User: What is the target?

Expert: It is a bacterial protein containing a DUF5675 domain, and the sequence may cover only that domain.

User: The binder is an 82-residue minibinder. Where does it sit?

Target: MVKKSSNSNVIIRLVRKWQTNNSTIGEFTIDGSDIKGYMLEEKGPDTTLSGIERRIPIGTYNLVWHYGSKFKGVLKVYNNQVSQDRAILIHAGNTALQTEGCILPGSIRDKDFVGDSRKKLKEIINYVKEKGIEGAKLIITENYE

Starting binder: MSEEFFEKAKAFLRDVYESLPDKDRERFIRLLKLAQYEGSKEAFYELAELAAKYPKVYEFMRRFGSIDDESFARLLKEVAGQ

The predicted pose of the binder on its target:
Amino acid sequence: MVKKSSNSNVIIRLVRKWQTNNSTIGEFTIDGSDIKGYMLEEKGPDTTLSGIERRIPIGTYNLVWHYGSKFKGVLKVYNNQVSQDRAILIHAGNTALQTEGCILPGSIRDKDFVGDSRKKLKEIINYVKEKGIEGAKLIITENYE
Amino acid sequence: MSEEFFEKAKAFLRDVYESLPDKDRERFIRLLKLAQYEGSKEAFYELAELAAKYPKVYEFMRRFGSIDDESFARLLKEVAGQ
């Protein structure tokens, strides 16, 4: 579908597909665009708790801009189960070493690794800026191989 | 990043750098550069090995391991003279 109303909500769909004892990697798309790639998260099981070094639960999440001391102008993920205080972000990084449950995008995938994370993050952020963040969602499902 | 966060990263990296044996210290800095500037998958796997061996390396990577190139370059120059 070629360019629709600017009132369309951004929907990022992440399908978890590969998990190890160290990480979870999925494929993502953004509705109405050609943007796709991979996202790396912490290992399972899912948790709503901070400080556990585990991924967030499957479900639907709201997105807001985050301007913190370390990262400025990235996306924060939250819903009724996962508080904004847990500071789950979509930010640049390559392995689970660099996060406590945050989500790391990339265009390249390998075992416990995503590559070109900064470029892919910039692509996602620019799209959300272009379309507007109001009503934007991240929908996480799973279909492991 | 804020200057306050940078100063925390610097103090932490200095502590890690000084706590490592000389051979692992040099390897750690080399791997950080490869990971940061080249996005080297192999460097990240080796950093994971160091992090498994040294809790301070693990904590540094978790808290400070994803920063912009300018901050990273300044950090290395101020801590390791590089």
């Amino acid at each position: 579908m070629v360019k629709k109303s600017s009132n369309s909500n951004v929907i990022i769909r992440l399908v978890r597909k590969w998990q190890t004892n160290n990480s979870t990697i999925g494929e993502f798309t953004i509705d109405g665009s050609d943007i796709k790639g991979y996202m790396l998260e912490e290992k399972g099981p899912d948790t709503t708790l901070s400080g556990i070094e585990r991924r967030i639960p499957i479900g639907t999440y709201n997105l807001v801009w985050h301007y913190g001391s370390k990262f400025k102008g990235v996306l924060k993920v939250y819903n009724n189960q996962v508080s904004q205080d847990r500071a789950i972000l979509i930010h640049a990084g390559n392995t689970a070493l660099q996060t406590e449950g945050c989500i790391l995008p990339g265009s390249i995938r390998d075992k416990d690794f995503v590559g070109d994370s900064r470029k892919k993050l910039k692509e996602i952020i620019n799209y959300v800026k272009e379309k507007g963040i109001e009503g934007a969602k991240l929908i996480i499902t799973e279909n492991y191989e | 990043m804020s200057e306050e966060f940078f100063e925390k990263a610097k103090a932490f990296l200095r502590d890690v750098y000084e706590s490592l044996p000389d051979k692992d210290r040099e390897r750690f800095i080399r791997l950080l550069k490869l990971a940061q500037y080249e996005g080297s998958k192999e460097a990240f796997y080796e950093l994971a090995e160091l992090a498994a061996k040294y809790p301070k390396v693990y904590e540094f990577m978790r808290r400070f391991g994803s920063i912009d190139d300018e901050s990273f370059a300044r950090l290395l120059k101020e801590v390791a003279g590089q």

Expert: It covers the target's loop from A92 to E100, flanked by E53, S69 to F71, D110 to F113, and R118. All structures here are computer models, and the effects on binding are predicted from them, not measured. Each mutant is compared with the reference, the best design so far.

User: What about Q to V at position 36 with F to W at 44?

Expert: Predicted affinity decreases. V36 loses a faint contact with target R118. W44, in helix 3, keeps phenylalanine's neighbors, target N94, T95, Q98 and F113, and adds a hydrogen bond to N94. The larger ring may fit less well, but neither mutation is isolated.

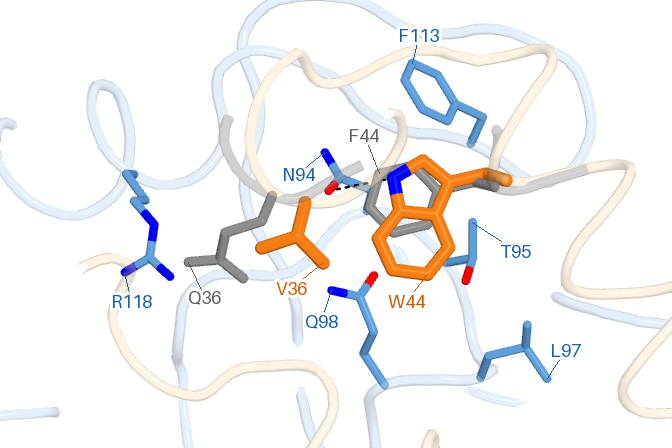
F to W at 44 and Q to V at 36 near target N94, F113 and R118, with old side chains gray, new ones orange and target residues blue. Each close-up shows one of several predicted models, with close polar atoms joined by dashes; some don't hold up in repeat predictions, and the text doesn't count them.

User: And F to S at position 5?

Expert: The calculation disfavors it. The helix 1 ring lies against target S69 and K70. Serine hydrogen-bonds to S69 but leaves K70, suggesting that the new bonds do not repay the lost packing.

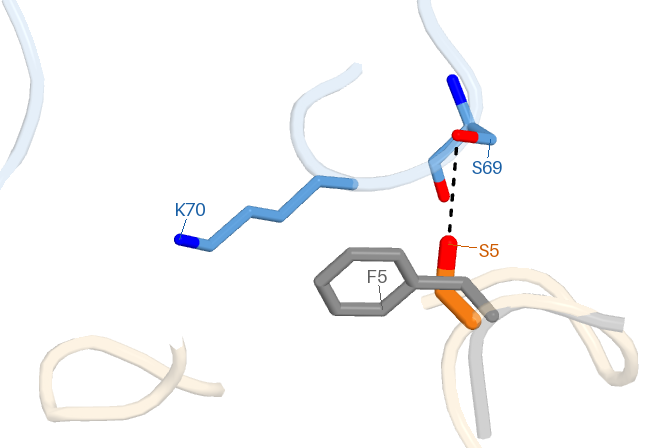
F to S at 5, beside target S69 and K70.

User: I to E at position 67?

Expert: Predicted binding is weaker. This loop residue keeps its backbone hydrogen bond to target R118, but the acid gains no salt bridge. Neighboring binder S66 loses its bond to target A92's backbone.

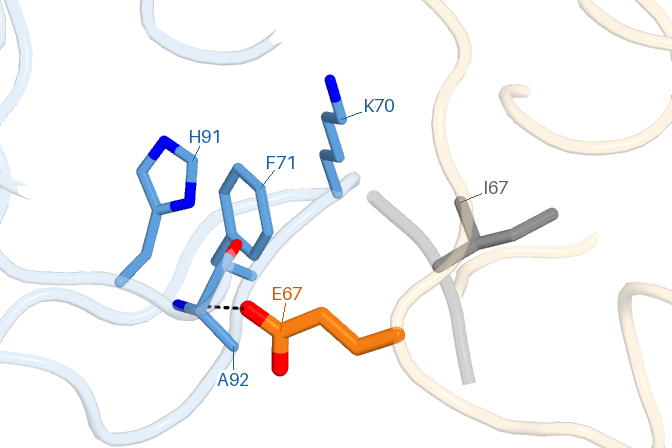
I to E at 67, near target F71, H91 and A92.

User: Q to L at position 36, K to E at 41, L to Y at 47 and Y to F at 58?

Expert: Together they are predicted to diminish binding sharply, and no reliable placement emerges. E41 reverses the charge that pairs with target D110, and F58 lacks the hydroxyl that bonds to target E53. Either could contribute.

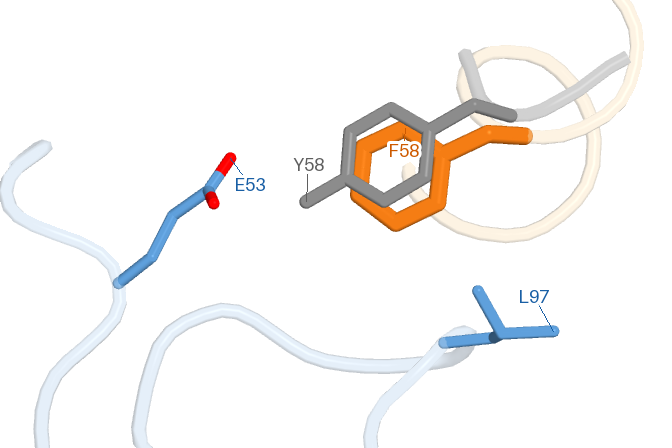
Y to F at 58 near target E53 and L97, with the mutant overlaid on the reference pose.

User: F to L at position 44 with A to V at 51?

Expert: Predicted affinity decreases. Both keep their target partners, including L97 for V51, although binder Y58 slips off L97. The contacts offer little explanation.

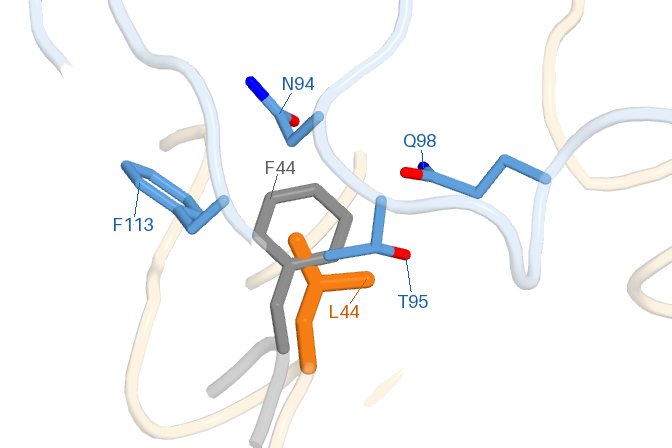
F to L at 44, among target N94, T95, Q98 and F113.

User: I to K at position 67?

Expert: Predicted binding is much weaker. Lysine reaches target G93 and N94 but gives up the backbone bond to R118, and binder R62 loses its salt bridge to target E53. With glutamate also disfavored, this position may tolerate charge poorly.

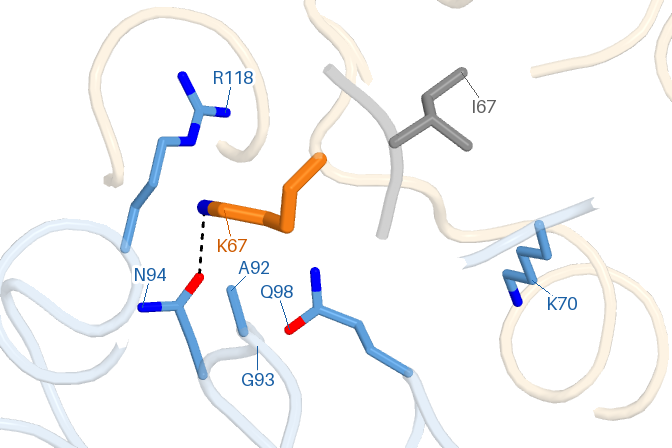
I to K at 67, near target G93, N94 and R118.

User: K to T at position 41 and D to E at 69?

Expert: The pair is strongly disfavored by the calculation, and the binder's placement becomes uncertain. Threonine cannot replace the salt bridge to target D110, while the longer acid in helix 5 may disturb the one to target R118.

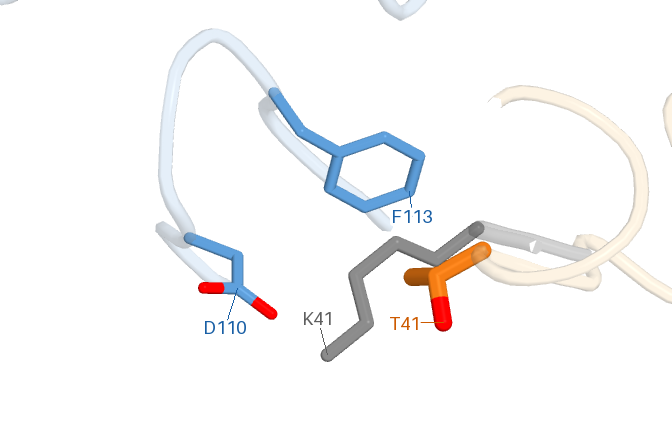
K to T at 41, beside target D110 and F113.

User: S to L at position 2 and Y to F at 45?

Expert: This is predicted to diminish binding. L2 retains the backbone bond to target S69. F45, lacking a hydroxyl, loses the bond to target K111's backbone and only grazes that region, a plausible cause.

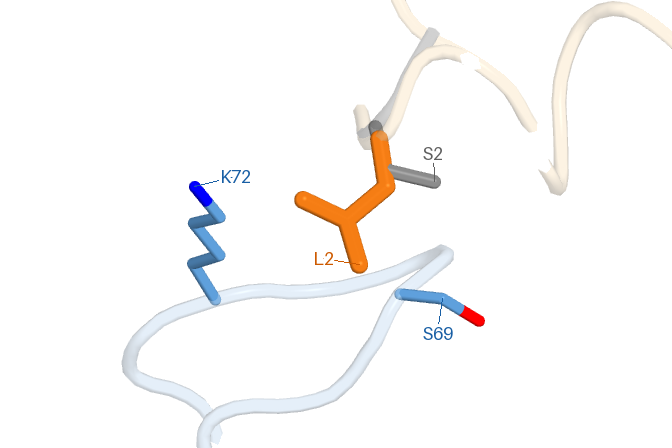
S to L at 2, near target S69 and K72.

User: S to L at position 2, A to Y at 51, R to K at 62 and I to Q at 67?

Expert: Predicted affinity decreases greatly. The mutations alter contacts with target S69, L97, E53, E100 and R118 at once, and without a dependable model of the complex, none can be singled out.

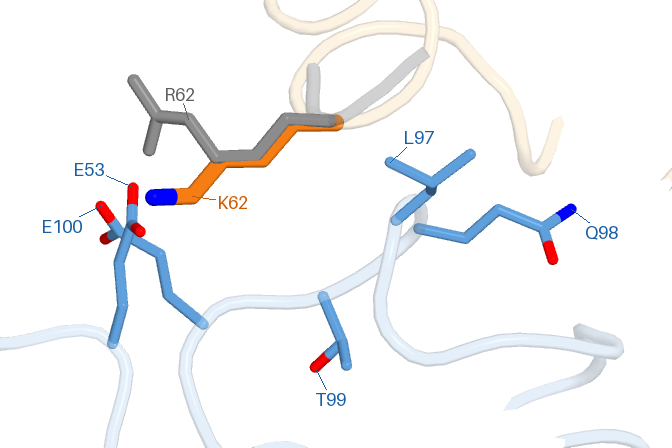
R to K at 62 near target E53 and E100, with the mutant overlaid on the reference pose.

User: R to T at position 62?

Expert: The calculation disfavors it. In helix 4, arginine forms salt bridges with target E53 and E100. Threonine keeps the backbone bond to target L97 but loses those bridges, so this acidic patch probably prefers a long, positive side chain.

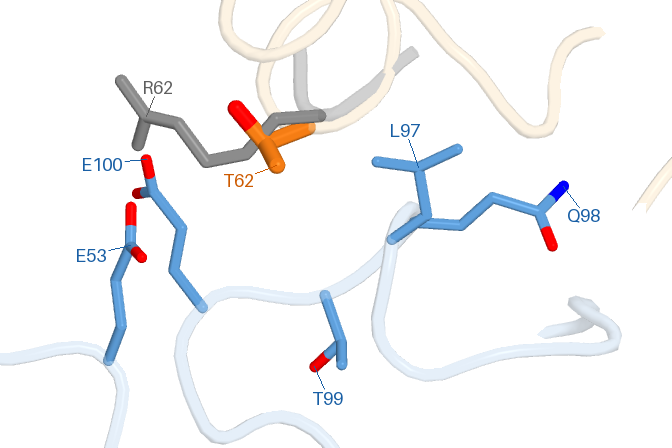
R to T at 62, near target E53, L97 and E100.

User: F to N at position 5, K to I at 41, F to I at 44 and R to L at 62?

Expert: Predicted binding is far weaker, with no trustworthy arrangement. The mutant removes aromatic packing along with the charges facing target D110, E53 and E100, and these losses may add up.

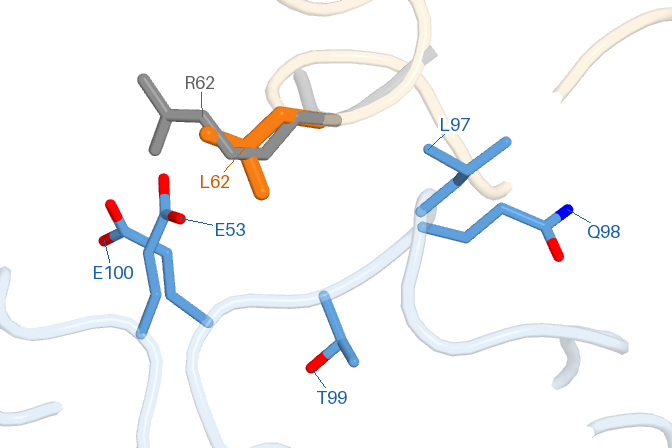
R to L at 62 near target E53 and E100, with the mutant overlaid on the reference pose.

User: R to K at position 62 alone?

Expert: Predicted affinity increases, and this becomes the reference. Lysine keeps the E53 salt bridge, trades target E100 for E42, and adds hydrogen bonds to the backbone of target A96 and T99. Its compact charged tip seems to fit this loop better. The earlier mutant containing it probably suffers from the accompanying mutations.

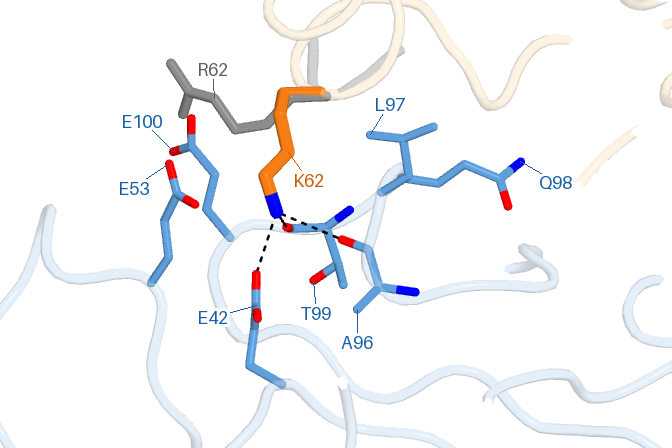
R to K at 62, among target E42, E53, A96 and T99.

User: M to I at position 1, Q to F at 36, F to L at 44 and Y to F at 45?

Expert: These are predicted to diminish binding substantially. I1 still touches target K70, but F36 finds no lasting partner, L44 loses target Q98 and F113, and F45 loses the K111 bond. A loosened helix 3 is a plausible explanation.

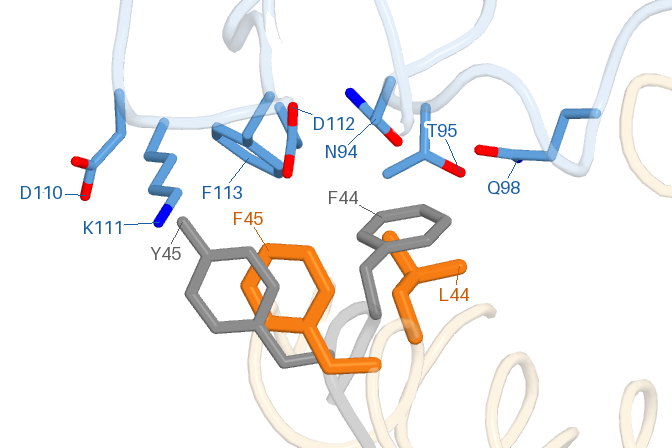
F to L at 44 and Y to F at 45, near target Q98, K111 and F113.

User: F to R at position 5 and G to N at 65?

Expert: Predicted affinity decreases steeply, and the model gives no credible placement. R5 could repel target K70. Binder G65 bonds to target Q98 through its backbone, and a side chain might crowd that loop.

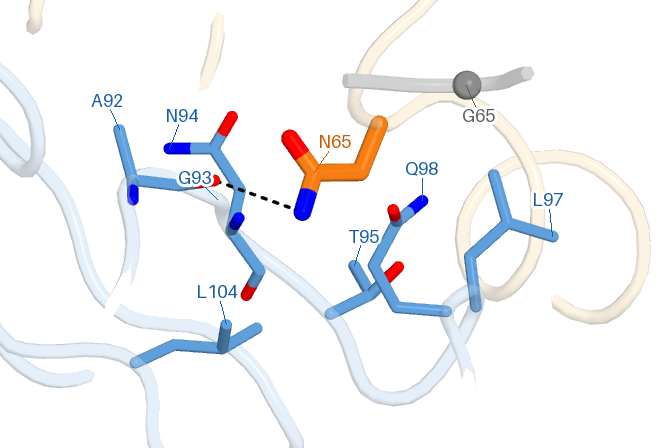
G to N at 65, near target N94, L97 and Q98.

User: G to Q at position 39 and Y to K at 58?

Expert: The calculation favors the pair, which joins K62 in the reference. Where glycine only brushes target F113, Q39 rests against N94. K58 gives up packing on target L97 but turns the hydrogen bond to E53 into a salt bridge, taking over from binder K62. Either mutation could supply the gain.

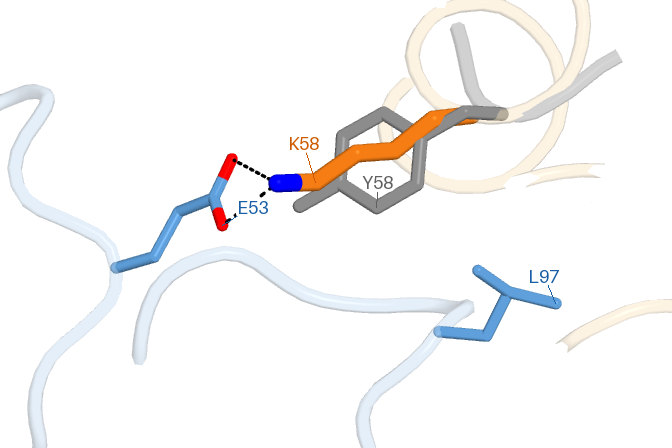
Y to K at 58, beside target E53 and L97.

User: F to E at position 5, F to Y at 60, F to Y at 64 and S to A at 66?

Expert: Predicted binding is stronger, and all are carried forward. E5 hydrogen-bonds to target S69 while, unlike serine, still lying against K70. Y64 firms up a marginal contact with K70, and Y60 has no stable target partner. A66 exchanges the bond to target A92 for packing against F71 and Q98, so that bond appears dispensable. The credit cannot be divided.

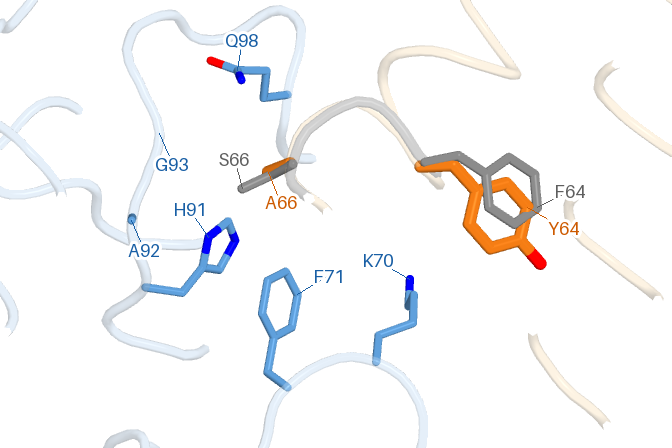
S to A at 66 and F to Y at 64, near target K70, F71 and Q98.

User: E to R at position 5, F to D at 44, L to G at 47 and K to E at 62?

Expert: The calculation strongly disfavors this. The binder shifts to another pose, with R5 pairing with target E134, D44 touching K72 and E62 pairing with K76. Losing the ring at 44 and presenting an acid to the acidic patch probably undermine the original fit.

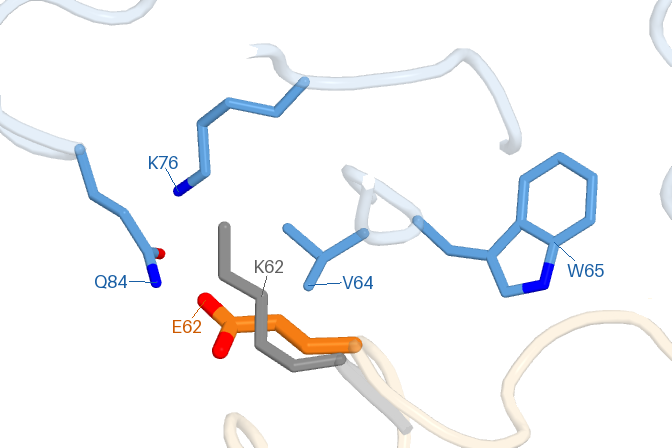
K to E at 62 near target V64, W65 and K76, with the old binder overlaid on the new pose.

User: Q to I at position 39, F to N at 44, K to M at 62 and A to T at 66?

Expert: Predicted affinity decreases markedly. I39 leaves target N94, and N44 loses N94 and Q98. Uncharged M62 forfeits the salt bridge to target E42 and the bonds to the loop's backbone. New contacts, including T66 against target H91, apparently cannot compensate.

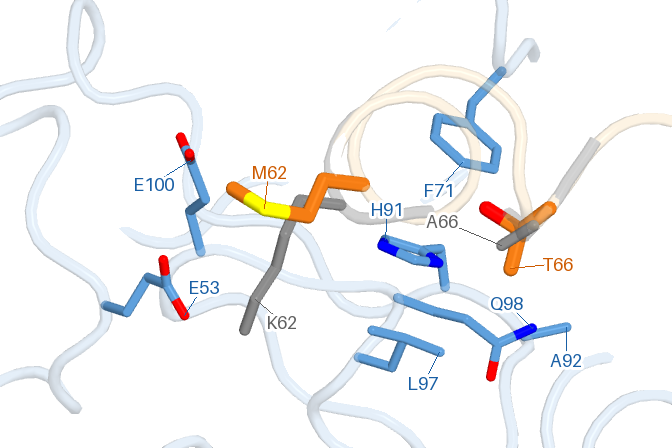
K to M at 62 and A to T at 66, near target E53, H91 and E100.

User: Q to H at position 39 and M to F at 61?

Expert: Predicted binding is weaker. H39 moves from target N94 to R118, while F61 keeps L97 and adds Q98. Binder K62 swaps target E42 for E53 and E100 and loses its A96 bond, a rearrangement that may be costly.

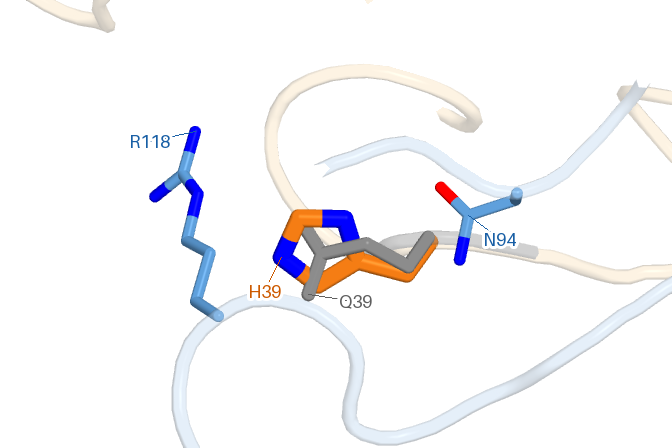
Q to H at 39, near target N94 and R118.

User: Which design is best overall?

Expert: It is the reference carrying E5, Q39, K58, Y60, K62, Y64 and A66. Its interface is modeled with confidence, and its predicted binding is much stronger than the starting binder's.

Final binder: MSEEEFEKAKAFLRDVYESLPDKDRERFIRLLKLAQYEQSKEAFYELAELAAKYPKVKEYMKRYGAIDDESFARLLKEVAGQ

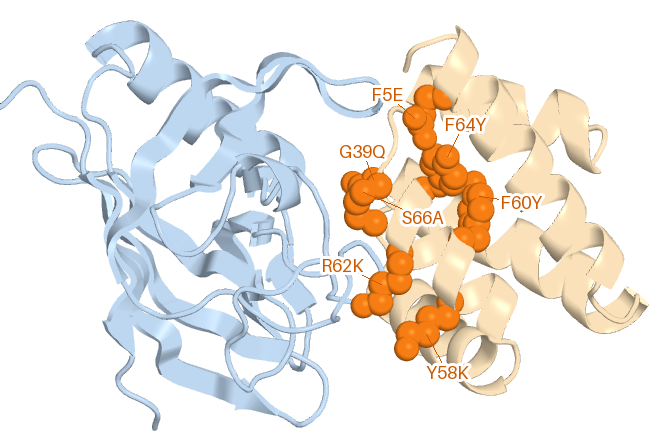
The final complex, with the target pale blue, the binder pale orange and the mutated side chains as orange spheres.

User: What does this target want from a binder?

Expert: The predictions favor positive charge facing its acids: binder K62 at target E42, K58 at E53 and K41 at D110. Lysine at 62 has the clearest support, because that mutation is isolated.

Evidence elsewhere comes mostly from combined mutations. It favors binder F44 against the target's central loop and F113, Y45's hydroxyl at K111, Q39 at N94, and D69 opposite R118. Around target S69 to F71, it favors E5, Y64 and a small A66, with G65 retained beside Q98.

The predictions argue against neutral or acidic residues at binder position 62, charge at 67 and serine at 5, and every mutant replacing F44 is disfavored. New hydrogen bonds alone do not ensure stronger predicted binding when packing or charge pairing is lost.